Student: The target is FAD assembly factor SdhE from Stenotrophomonas: MDEATELKRIRWRSRRGMRELDRLFDRYLDHAWATAPTAERAVFLRMLDCEDDKLWRWSMGYEECPDVELVALLRKIAAMPA

The starting antibody Fv is: VH: QVQLQESGPGLVKPSETLSLTCTVSGGSISKDTYYWGWIRQPPGKGLEWIGSIYRTEDIDYNPSLKSRVTISVDTSKNQFSLKMNSMTAADTAVYYCARLILIRDPKDSGVLLLYVDYWGQGTLVTVSS VL: QSALTQPPSVSGAPGQRVAISCTGSSADIGDDYGVHWYQQLPRTAPKLLIYGSNNRASGVPDRFSGSQSGTSASLVITGLQPEDEADYFCQSFDFIDDRVVFGTGTKVTVL

The two are predicted to dock like this:
């Protein structure tokens, strides 16, 4: 599967039915994915397996995320342009 | 309980524009996290997805129809609509409005599911001179 | 492939087992995408039967089951009954063309 097709597959996989989370994931895919290291891409893919309510609470600071790699990635995404 | 009701003309002349409206009761287009869409079925044939809208903002169209289809929402009436330009005899079909849901499979969270959980009754649109 | 491929018809006697195949490409059917099944009785709207990995819609009897492997999916009806005579459609999502894709449809005849 080539890189463009893989990105389409990942973008489909990132859809949540919550606009706020969809925008969070689109920000990363638009700004970072193409040049991201393999290790960071792996963290992003693991983030996609998290439950929506957990991701939302972690992204808003309502709950502390126990996964330090997810925390670092969420902070990186928050610093990206909309 | 969500209910979907199509309304619009049953007869359209060739080259004219089809305009259909779906009225939603028992749910909210603007507040609920569902896709609201249009699907058609030519008589005796299969189903073809036309397009869908997420809440009021994100519209997806079937690429084969995209150039002549517009989906819109009227939140004050809790309705969504289909306009299809340049109708031909090939567009004769039963038109359904639909609610689609996007979830992760409860038995396998690595699998995404996008499916129709509610269908309208359907309305036959005939394109004839 | 613009539509998922299904056999045009299958038949069985009451009490028998029938299976309906649904075949697509890796863009349509794969490990990340669920396949769904709809029943359409004559002159009615389709209704949801099975979604994803064998999840039955409310009110659907357990004699209906679904499975998926590779680029294919299958609907199985055991204990076939006269009221099962209908058209059956599979459905998935094509992530290359970003569209909802239906199968060609299968007519089930109860002999």
């Amino acid at each position: 599967m080539d890189e463009a097709t893989e990105l389409k597959r990942i973008r489909w996989r990132s859809r949540r039915g919550m606009r706020e989370l969809d925008r969070l994931f689109d920000r990363y895919l638009d700004h970072a994915w193409a040049t991201a290291p393999t290790a960071e891409r792996a963290v992003f893919l693991r983030m996609l397996d998290c439950e929506d309510d957990k991701l939302w609470r972690w992204s808003m600071g309502y709950e502390e995320c126990p996964d330090v790699e997810l925390v670092a990635l969420l902070r990186k995404i928050a610093a990206m342009p909309a | 309980q969500v209910q979907l009701q199509e309304s619009g003309p049953g007869l359209v002349k060739p080259s004219e524009t089809l305009s259909l409206t779906c009225t939603v009761s028992g749910g909210s287009i603007s507040k609920d996290t569902y896709y609201w869409g249009w699907i058609r079925q030519p008589p005796g044939k299969g189903l073809e997805w036309i397009g869908s809208i997420y809440r009021t903002e994100d519209i997806d169209y079937n690429p084969s129809l995209k150039s002549r289809v517009t989906i819109s929402v009227d939140t004050s009436k809790n309705q969504f609509s289909l306009k299809m330009n340049s109708m031909t005899a090939a567009d004769t079909a039963v038109y359904y409005c639909a609610r689609l849901i996007l979830i992760r499979d409860p038995k396998d969270s690595g699998v995404l599911l996008l499916y129709v959980d509610y269908w309208g009754q359907g309305t036959l649109v005939t394109v004839s001179s | 492939q613009s539509a998922l491929t299904q056999p045009p018809s299958v038949s069985g006697a009451p009490g028998q087992r029938v299976a309906i195949s649904c075949t697509g490409s890796s863009a349509d059917i794969g490990d990340d995408y669920g396949v769904h099944w709809y029943q359409q009785l004559p002159r009615t709207a389709p209704k949801l039967l099975i979604y994803g990995s064998n999840n039955r819609a409310s009110g659907v009897p357990d004699r209906f089951s679904g499975s998926q492997s590779g680029t294919s999916a299958s609907l199985v009806i055991t204990g076939l009954q006269p009221e099962d005579e209908a058209d059956y459609f599979c459905q998935s999502f094509d992530f290359i063309d970003d569209r909802v894709v239906f199968g060609t449809g299968t007519k089930v005849t109860v002999l």

Every structure and every effect on binding here is a computational judgment from a predicted interface, not a measurement.

Before I put H:E57Q/H:L102E on the order sheet, tell me: does it hurt binding?

Tutor: Yes, predicted binding suffers. H: and L: mark the heavy and light chains, each numbered sequentially, and unprefixed residues are the target's. This variant removes a charge from CDR-H2 and adds one to CDR-H3. Neither it nor the start is placed reliably on SdhE, so contacts cannot explain the drop.

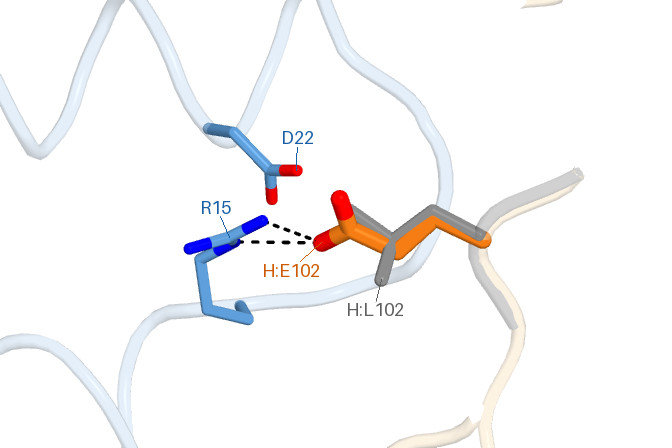
H:L102E near target Arg15 and Asp22, with the old binder overlaid on the new pose, the old side chain gray, the new one orange and target residues blue. Dashes in these pictures mark polar contacts in a single prediction; the text goes by what most predictions agree on, which may be fewer bonds.

Student: Does H:R55F/H:L102G/H:L114N/L:Y33D undermine the running best?

Tutor: Yes, it is predicted to. Two CDR-H3 leucines and a CDR-L1 tyrosine give up their nonpolar bulk, while CDR-H2 gains a ring. The binding mode remains uncertain, and the start stays the running best.

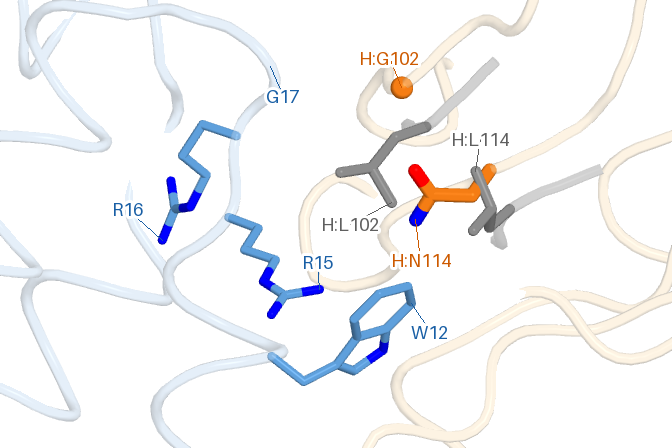
H:L102G/H:L114N with target Trp12, Arg15, Arg16 and Gly17.

Student: Is H:R104E/H:L112W/L:F93L/L:I96S predicted to be the better binder?

Tutor: No, predicted worse. It reverses a charge and adds a large ring in CDR-H3, and shrinks two CDR-L3 side chains. No dependable complex emerges to show which matters.

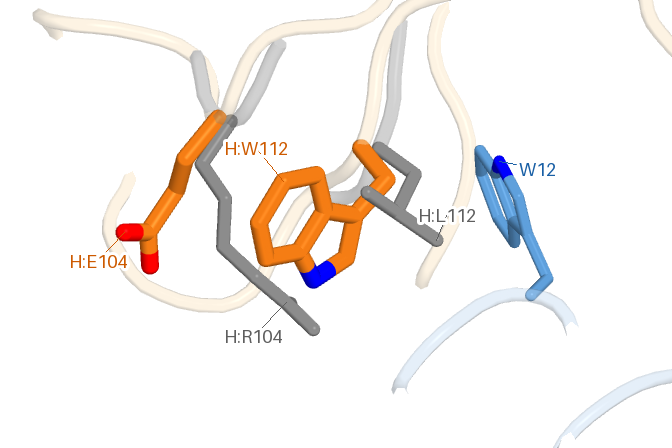
H:R104E/H:L112W near target Trp12, with the old binder overlaid on the new pose.

Student: Is it true that H:R104D/H:L112W would leave binding unaffected?

Tutor: No, computed binding drops. An acid at H:104 again accompanies tryptophan at H:112, so their effects cannot be separated, and the docking is still unresolved.

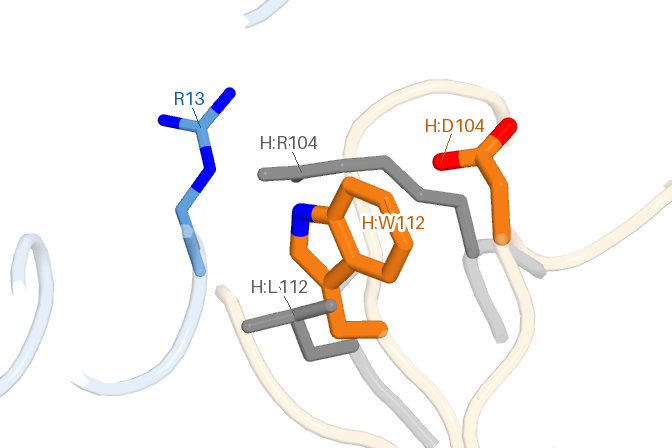
H:R104D/H:L112W near target Arg13, with the old binder overlaid on the new pose.

Student: If we make H:Y54D/H:R104E/L:D32Q/L:Y33E, do we lose affinity?

Tutor: Yes, predicted affinity falls, again without a trustworthy placement. Acids might seem suited to SdhE's arginine-rich stretch, but this set, which also costs two tyrosines, suggests that negative charge alone is not enough.

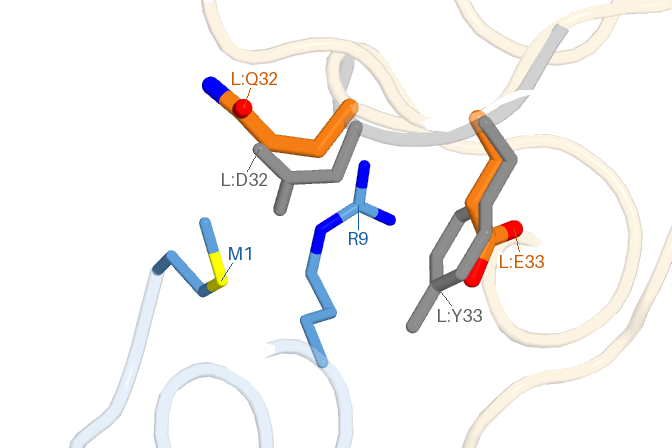
L:D32Q/L:Y33E near target Met1 and Arg9, with the old binder overlaid on the new pose.

Student: Is H:L102D/H:L112E harmful or helpful to the complex?

Tutor: Harmful, by prediction. Two CDR-H3 leucines become acids, which are costly to bury, though with no settled structure that explanation is a guess. We keep the start.

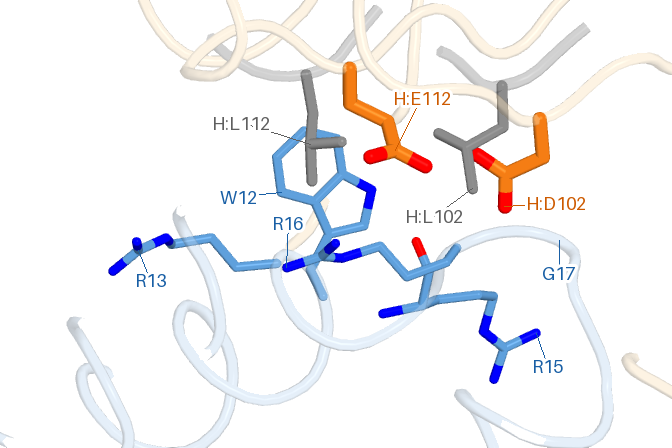
H:L102D/H:L112E with target Trp12, Arg13, Arg15, Arg16 and Gly17.

Student: Before I order H:R104Q/L:F95S, does it hurt binding?

Tutor: No, it is actually predicted to help, and the complex is now well defined. In CDR-H3, H:Gln104 hydrogen-bonds to the backbone of Cys50 and Asp52 and rests against Glu51 and Asp52. In CDR-L3, L:Ser95 only grazes Lys8 and Arg9. The glutamine, whose neutral amide can both donate and accept hydrogen bonds, seems the likelier contributor, but the two changed together. Both are carried forward.

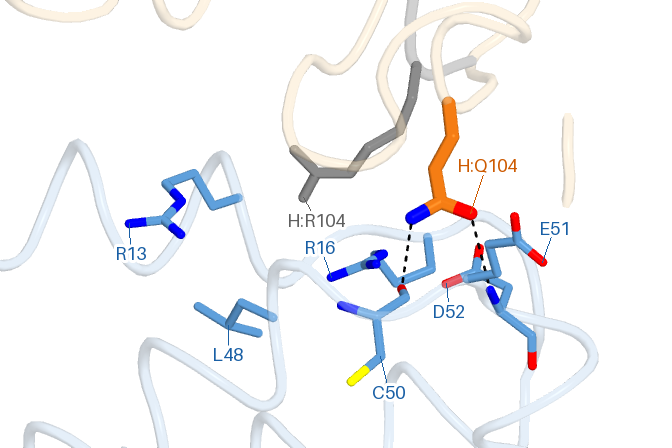
H:R104Q with target Arg16, Cys50, Glu51 and Asp52.

Student: Does H:K31D/L:S95F undermine what the running best already does well?

Tutor: No, it builds on it, with a large predicted gain. The restored L:Phe95 lies against Lys8, Arg9 and Trp12, covering a helix face that serine hardly reached. L:Asp32 gains a salt bridge to Arg13, while H:Thr33 loses its hydrogen bond to the Gly17 backbone. Position H:31 in CDR-H1 has no lasting contact before or after, so I suspect the ring matters most, though the charge reversal could contribute. This becomes the running best.

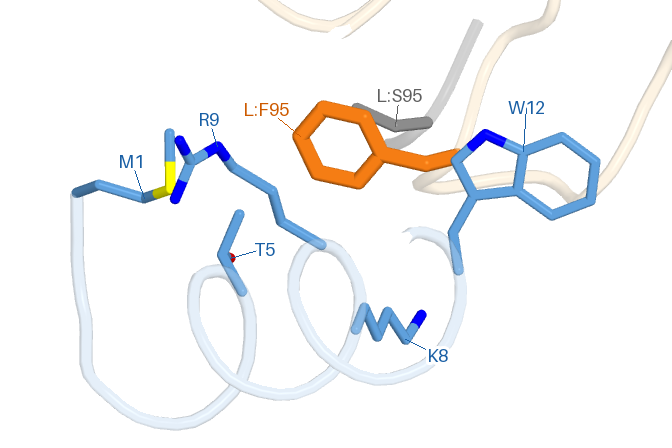
L:S95F with target Lys8, Arg9 and Trp12.

Student: Is H:Y54M/H:L112H predicted to be the better binder here?

Tutor: No, predicted comparable. Methionine at H:54 in CDR-H2 sits against Gly17, as tyrosine did. Histidine at H:112 trades leucine's contact with Trp12 and Arg13 for packing and a hydrogen bond with Arg16. That exchange may roughly balance, and the running best stands.

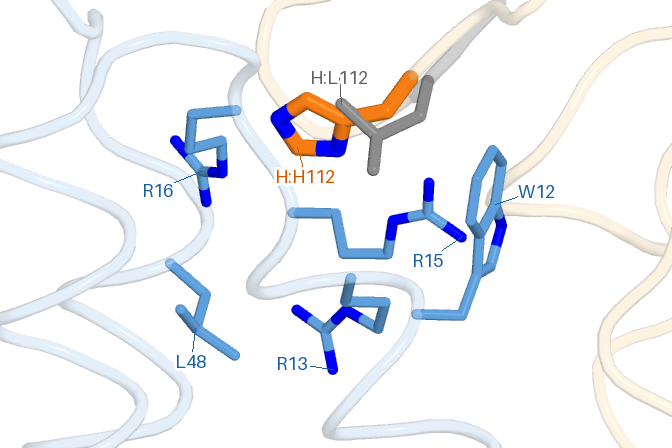
H:L112H with target Trp12, Arg13 and Arg16.

Student: Is it true that H:D32E/L:D32W/L:F93Y/L:F95H would leave binding unaffected?

Tutor: No, predicted binding drops sharply, and the antibody can no longer be placed reliably. In the running best, H:Asp32 pairs with Arg19, L:Asp32 pairs with Arg9 and Arg13, and both phenylalanines meet Trp12. Disturbing those salt bridges while making both rings more polar may be too much at once.

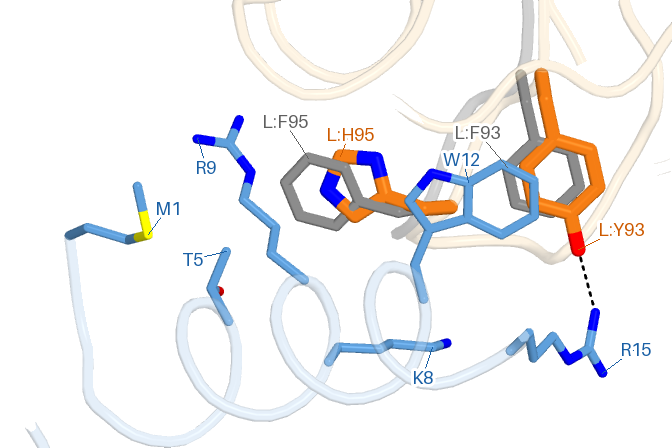
L:F95H/L:F93Y with target Lys8, Arg9, Trp12 and Arg15.

Student: If we make H:Y54R/H:L112I/L:D32T/L:F95W, do we lose affinity?

Tutor: No, we are predicted to gain it. L:Trp95 keeps phenylalanine's partners and extends to Met1 and Thr5. H:Ile112 adds Arg16 to Trp12 and Arg13. H:Arg54 leaves Gly17, hydrogen-bonds to the Arg16 backbone and takes over the Asp22 salt bridge from H:Arg55, although it lies near the like-charged Arg19. L:Thr32 rests against Arg9, giving up aspartate's salt bridges. Broader packing plausibly outweighs those costs, and all four mutations enter the running best.

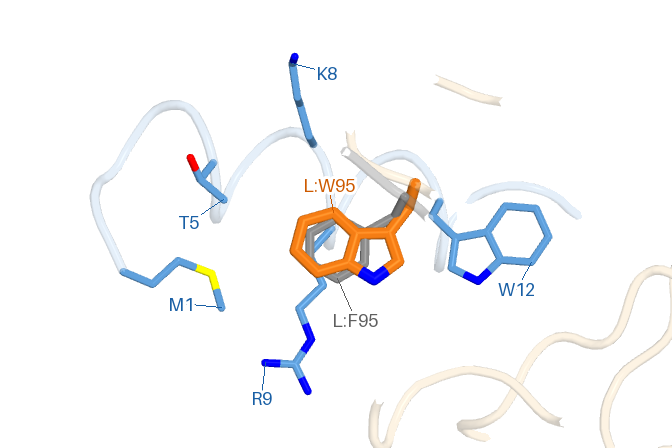
L:F95W with target Met1, Thr5, Lys8, Arg9 and Trp12.

Student: Is H:T33S/H:I103R/L:Y33T harmful or helpful to the complex?

Tutor: Helpful, as modelled. In CDR-L1, L:Thr33 keeps tyrosine's contact with Trp12 and adds a hydrogen bond to it. H:Ser33 loses threonine's faint touch on Gly17, and H:Arg103 just brushes Arg16, where isoleucine had no regular partner. Elsewhere, H:Leu102 reaches Gly17, while the H:Arg54 bond to the Arg16 backbone and the L:Asp98 salt bridge to Arg15 disappear. A better fit around Trp12 may explain the gain. This is the new running best.

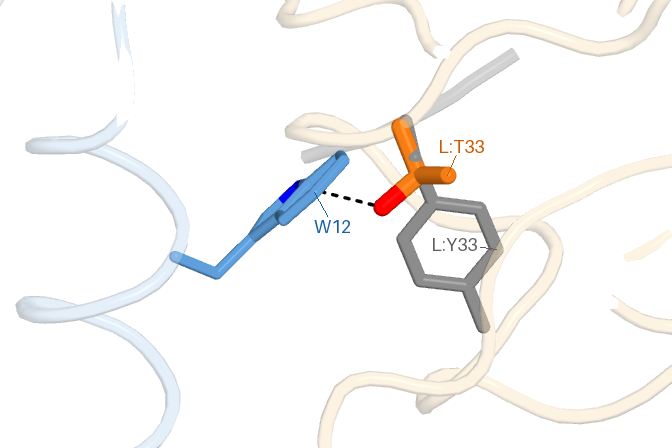
L:Y33T with target Trp12.

Student: Before H:Q104M/L:W95R goes on the order sheet, does it hurt binding?

Tutor: Yes, predicted binding suffers badly, and no dependable arrangement remains. Methionine cannot reproduce glutamine's hydrogen bonds to the Cys50 and Asp52 backbone, and arginine would put positive charge where tryptophan lay against Lys8 and Arg9. Either could be responsible.

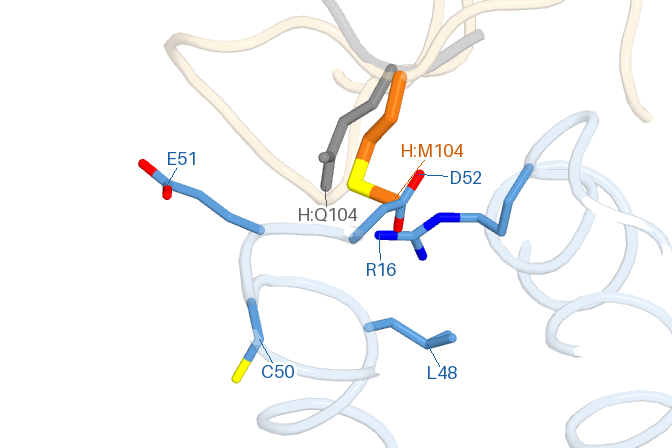
H:Q104M near target Cys50, Glu51 and Asp52, with the variant overlaid on the earlier pose.

Student: Does H:Q104R/H:L114R/L:T32Y undermine what the running best does well?

Tutor: Yes, severely, in the prediction. H:Arg104 swaps glutamine's backbone partners for Leu48 and comes close to Arg16, which probably repels it. H:Ser109 loses its hold on Asp49 and Glu51, and H:Asp60 its salt bridge to Arg15. H:Arg114 meets Trp12 more fully than leucine did, and L:Tyr32 adds Arg9 while keeping threonine's contacts with Trp12 and Arg13, but these additions apparently cannot compensate.

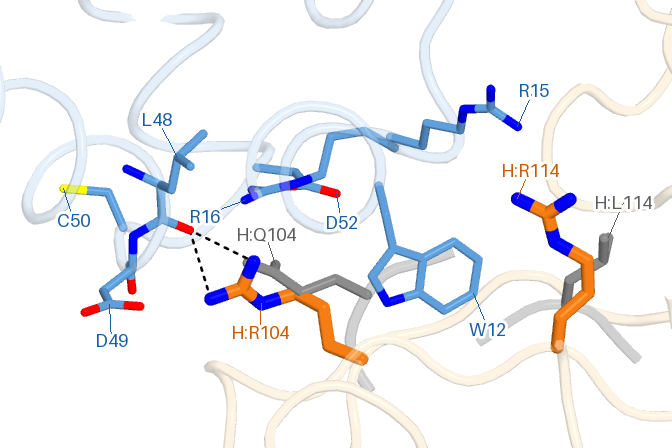
H:Q104R/H:L114R with target Trp12, Arg16, Leu48, Cys50 and Asp52.

Student: Is H:Y35F/H:Q104N/L:F93L/L:I96V predicted to be the better binder?

Tutor: No, predicted worse. H:Asn104 bonds to Arg13 instead of Cys50 and Asp52, and the antibody shifts. H:Asp58 gains a salt bridge to Arg15, but those from H:Asp32 to Arg19 and H:Arg54 to Asp22 break. The other mutated positions keep their contacts: H:35 skims Arg15, L:93 meets Trp12, and the L:96 backbone bonds to Lys8. I infer that asparagine has suitable chemistry but too little reach.

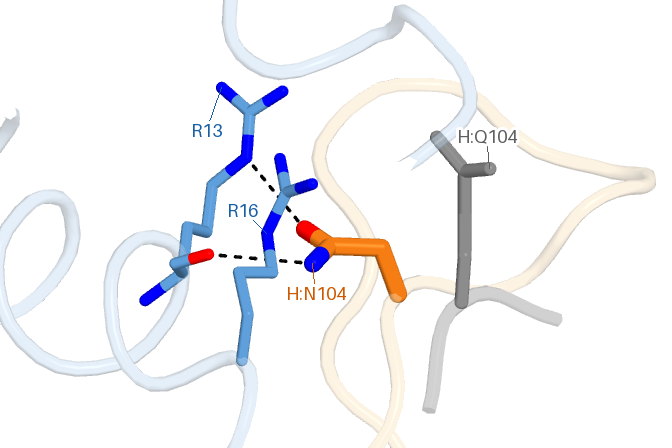
H:Q104N near target Arg13 and Arg16, with the old binder overlaid on the new pose.

Student: Is it true that H:L102Q/L:T32N would leave binding unaffected?

Tutor: No, expected binding drops steeply. H:Leu102 nestles among Trp12, Arg15 and Gly17, whereas glutamine keeps only Trp12, bonding to its backbone. L:Asn32 turns from Trp12 and Arg13 to Arg9. The antibody moves, and despite new hydrogen bonds from H:Ser109 and H:Gly110, H:Gln104 loses its bonds to Cys50 and Asp52. These polar replacements may draw the loops into a poorer arrangement.

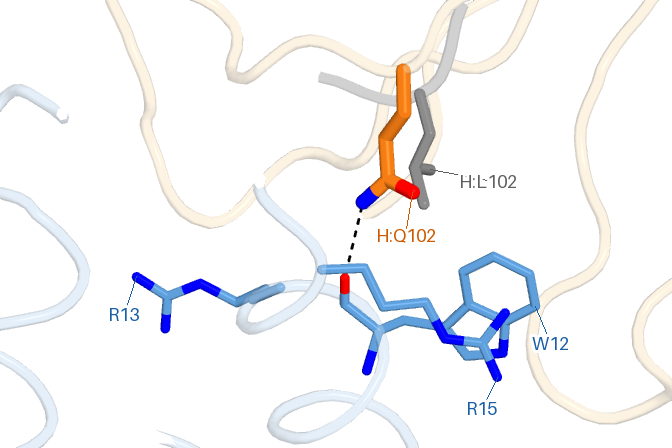
H:L102Q near target Trp12, Arg13 and Arg15, with the old binder overlaid on the new pose.

Student: If we make H:Q104R/L:F93V/L:W95Y, do we lose affinity?

Tutor: Yes, predicted affinity falls. H:Arg104 bonds to the Leu48 and Cys50 backbone and forms a salt bridge with Asp52, but again sits beside Arg16. L:Val93 still meets Trp12, while L:Tyr95 falls short of Met1 and Thr5. Contacts gained by H:Arg55, H:Ile112 and H:Leu114 come with loss of the H:Asp60 salt bridge and much of H:Leu102's packing. Repulsion and the smaller ring may both contribute.

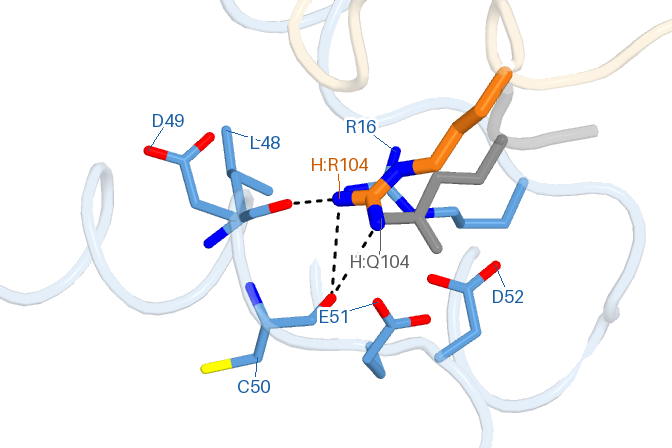
H:Q104R with target Arg16, Leu48, Cys50 and Asp52.

Student: Which design comes out best overall?

Tutor: The one carrying H:K31D/H:T33S/H:Y54R/H:I103R/H:R104Q/H:L112I and L:D32T/L:Y33T/L:F95W, which has a confidently modelled interface and is predicted to bind far better than the start: VH: QVQLQESGPGLVKPSETLSLTCTVSGGSISDDSYYWGWIRQPPGKGLEWIGSIRRTEDIDYNPSLKSRVTISVDTSKNQFSLKMNSMTAADTAVYYCARLILRQDPKDSGVILLYVDYWGQGTLVTVSS VL: QSALTQPPSVSGAPGQRVAISCTGSSADIGDTTGVHWYQQLPRTAPKLLIYGSNNRASGVPDRFSGSQSGTSASLVITGLQPEDEADYFCQSFDWIDDRVVFGTGTKVTVL

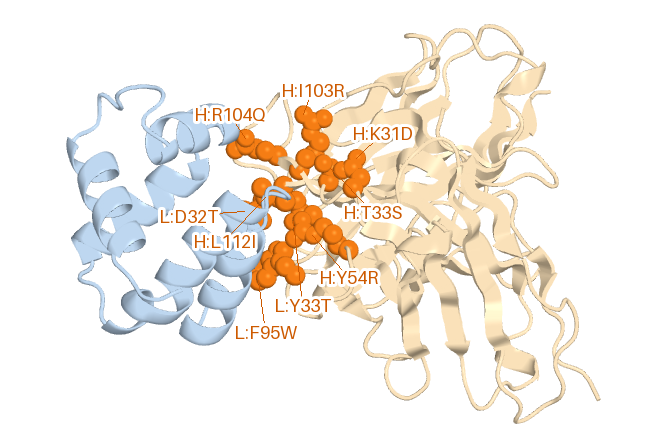
The whole final complex, with the target pale blue, the binder pale orange and side chains that differ from the start as orange spheres.

Student: So what does this target want from a binder?

Tutor: The predictions favor surrounding Trp12 and its helix: a large aromatic at L:95, nonpolar side chains at H:102 and L:93, and a small hydrogen-bonding threonine at L:33. Isoleucine suits H:112, though that position seems more tolerant. They also favor glutamine at H:104, neutral and long enough to reach the Cys50 and Asp52 backbone, with H:Ser109 bonding to the Asp49 backbone nearby.

Around these, charge seems most useful in specific pairs: H:Asp32 and H:Glu57 with Arg19, H:Asp60 with Arg15, L:Asp31 with Arg9, and H:Arg54 with Asp22.

The predictions argue against adding acids indiscriminately, replacing H:Gln104, putting glycine or polar residues at H:102, and putting histidine or arginine at L:95. Since every variant combines mutations, each preference for a single position remains an inference.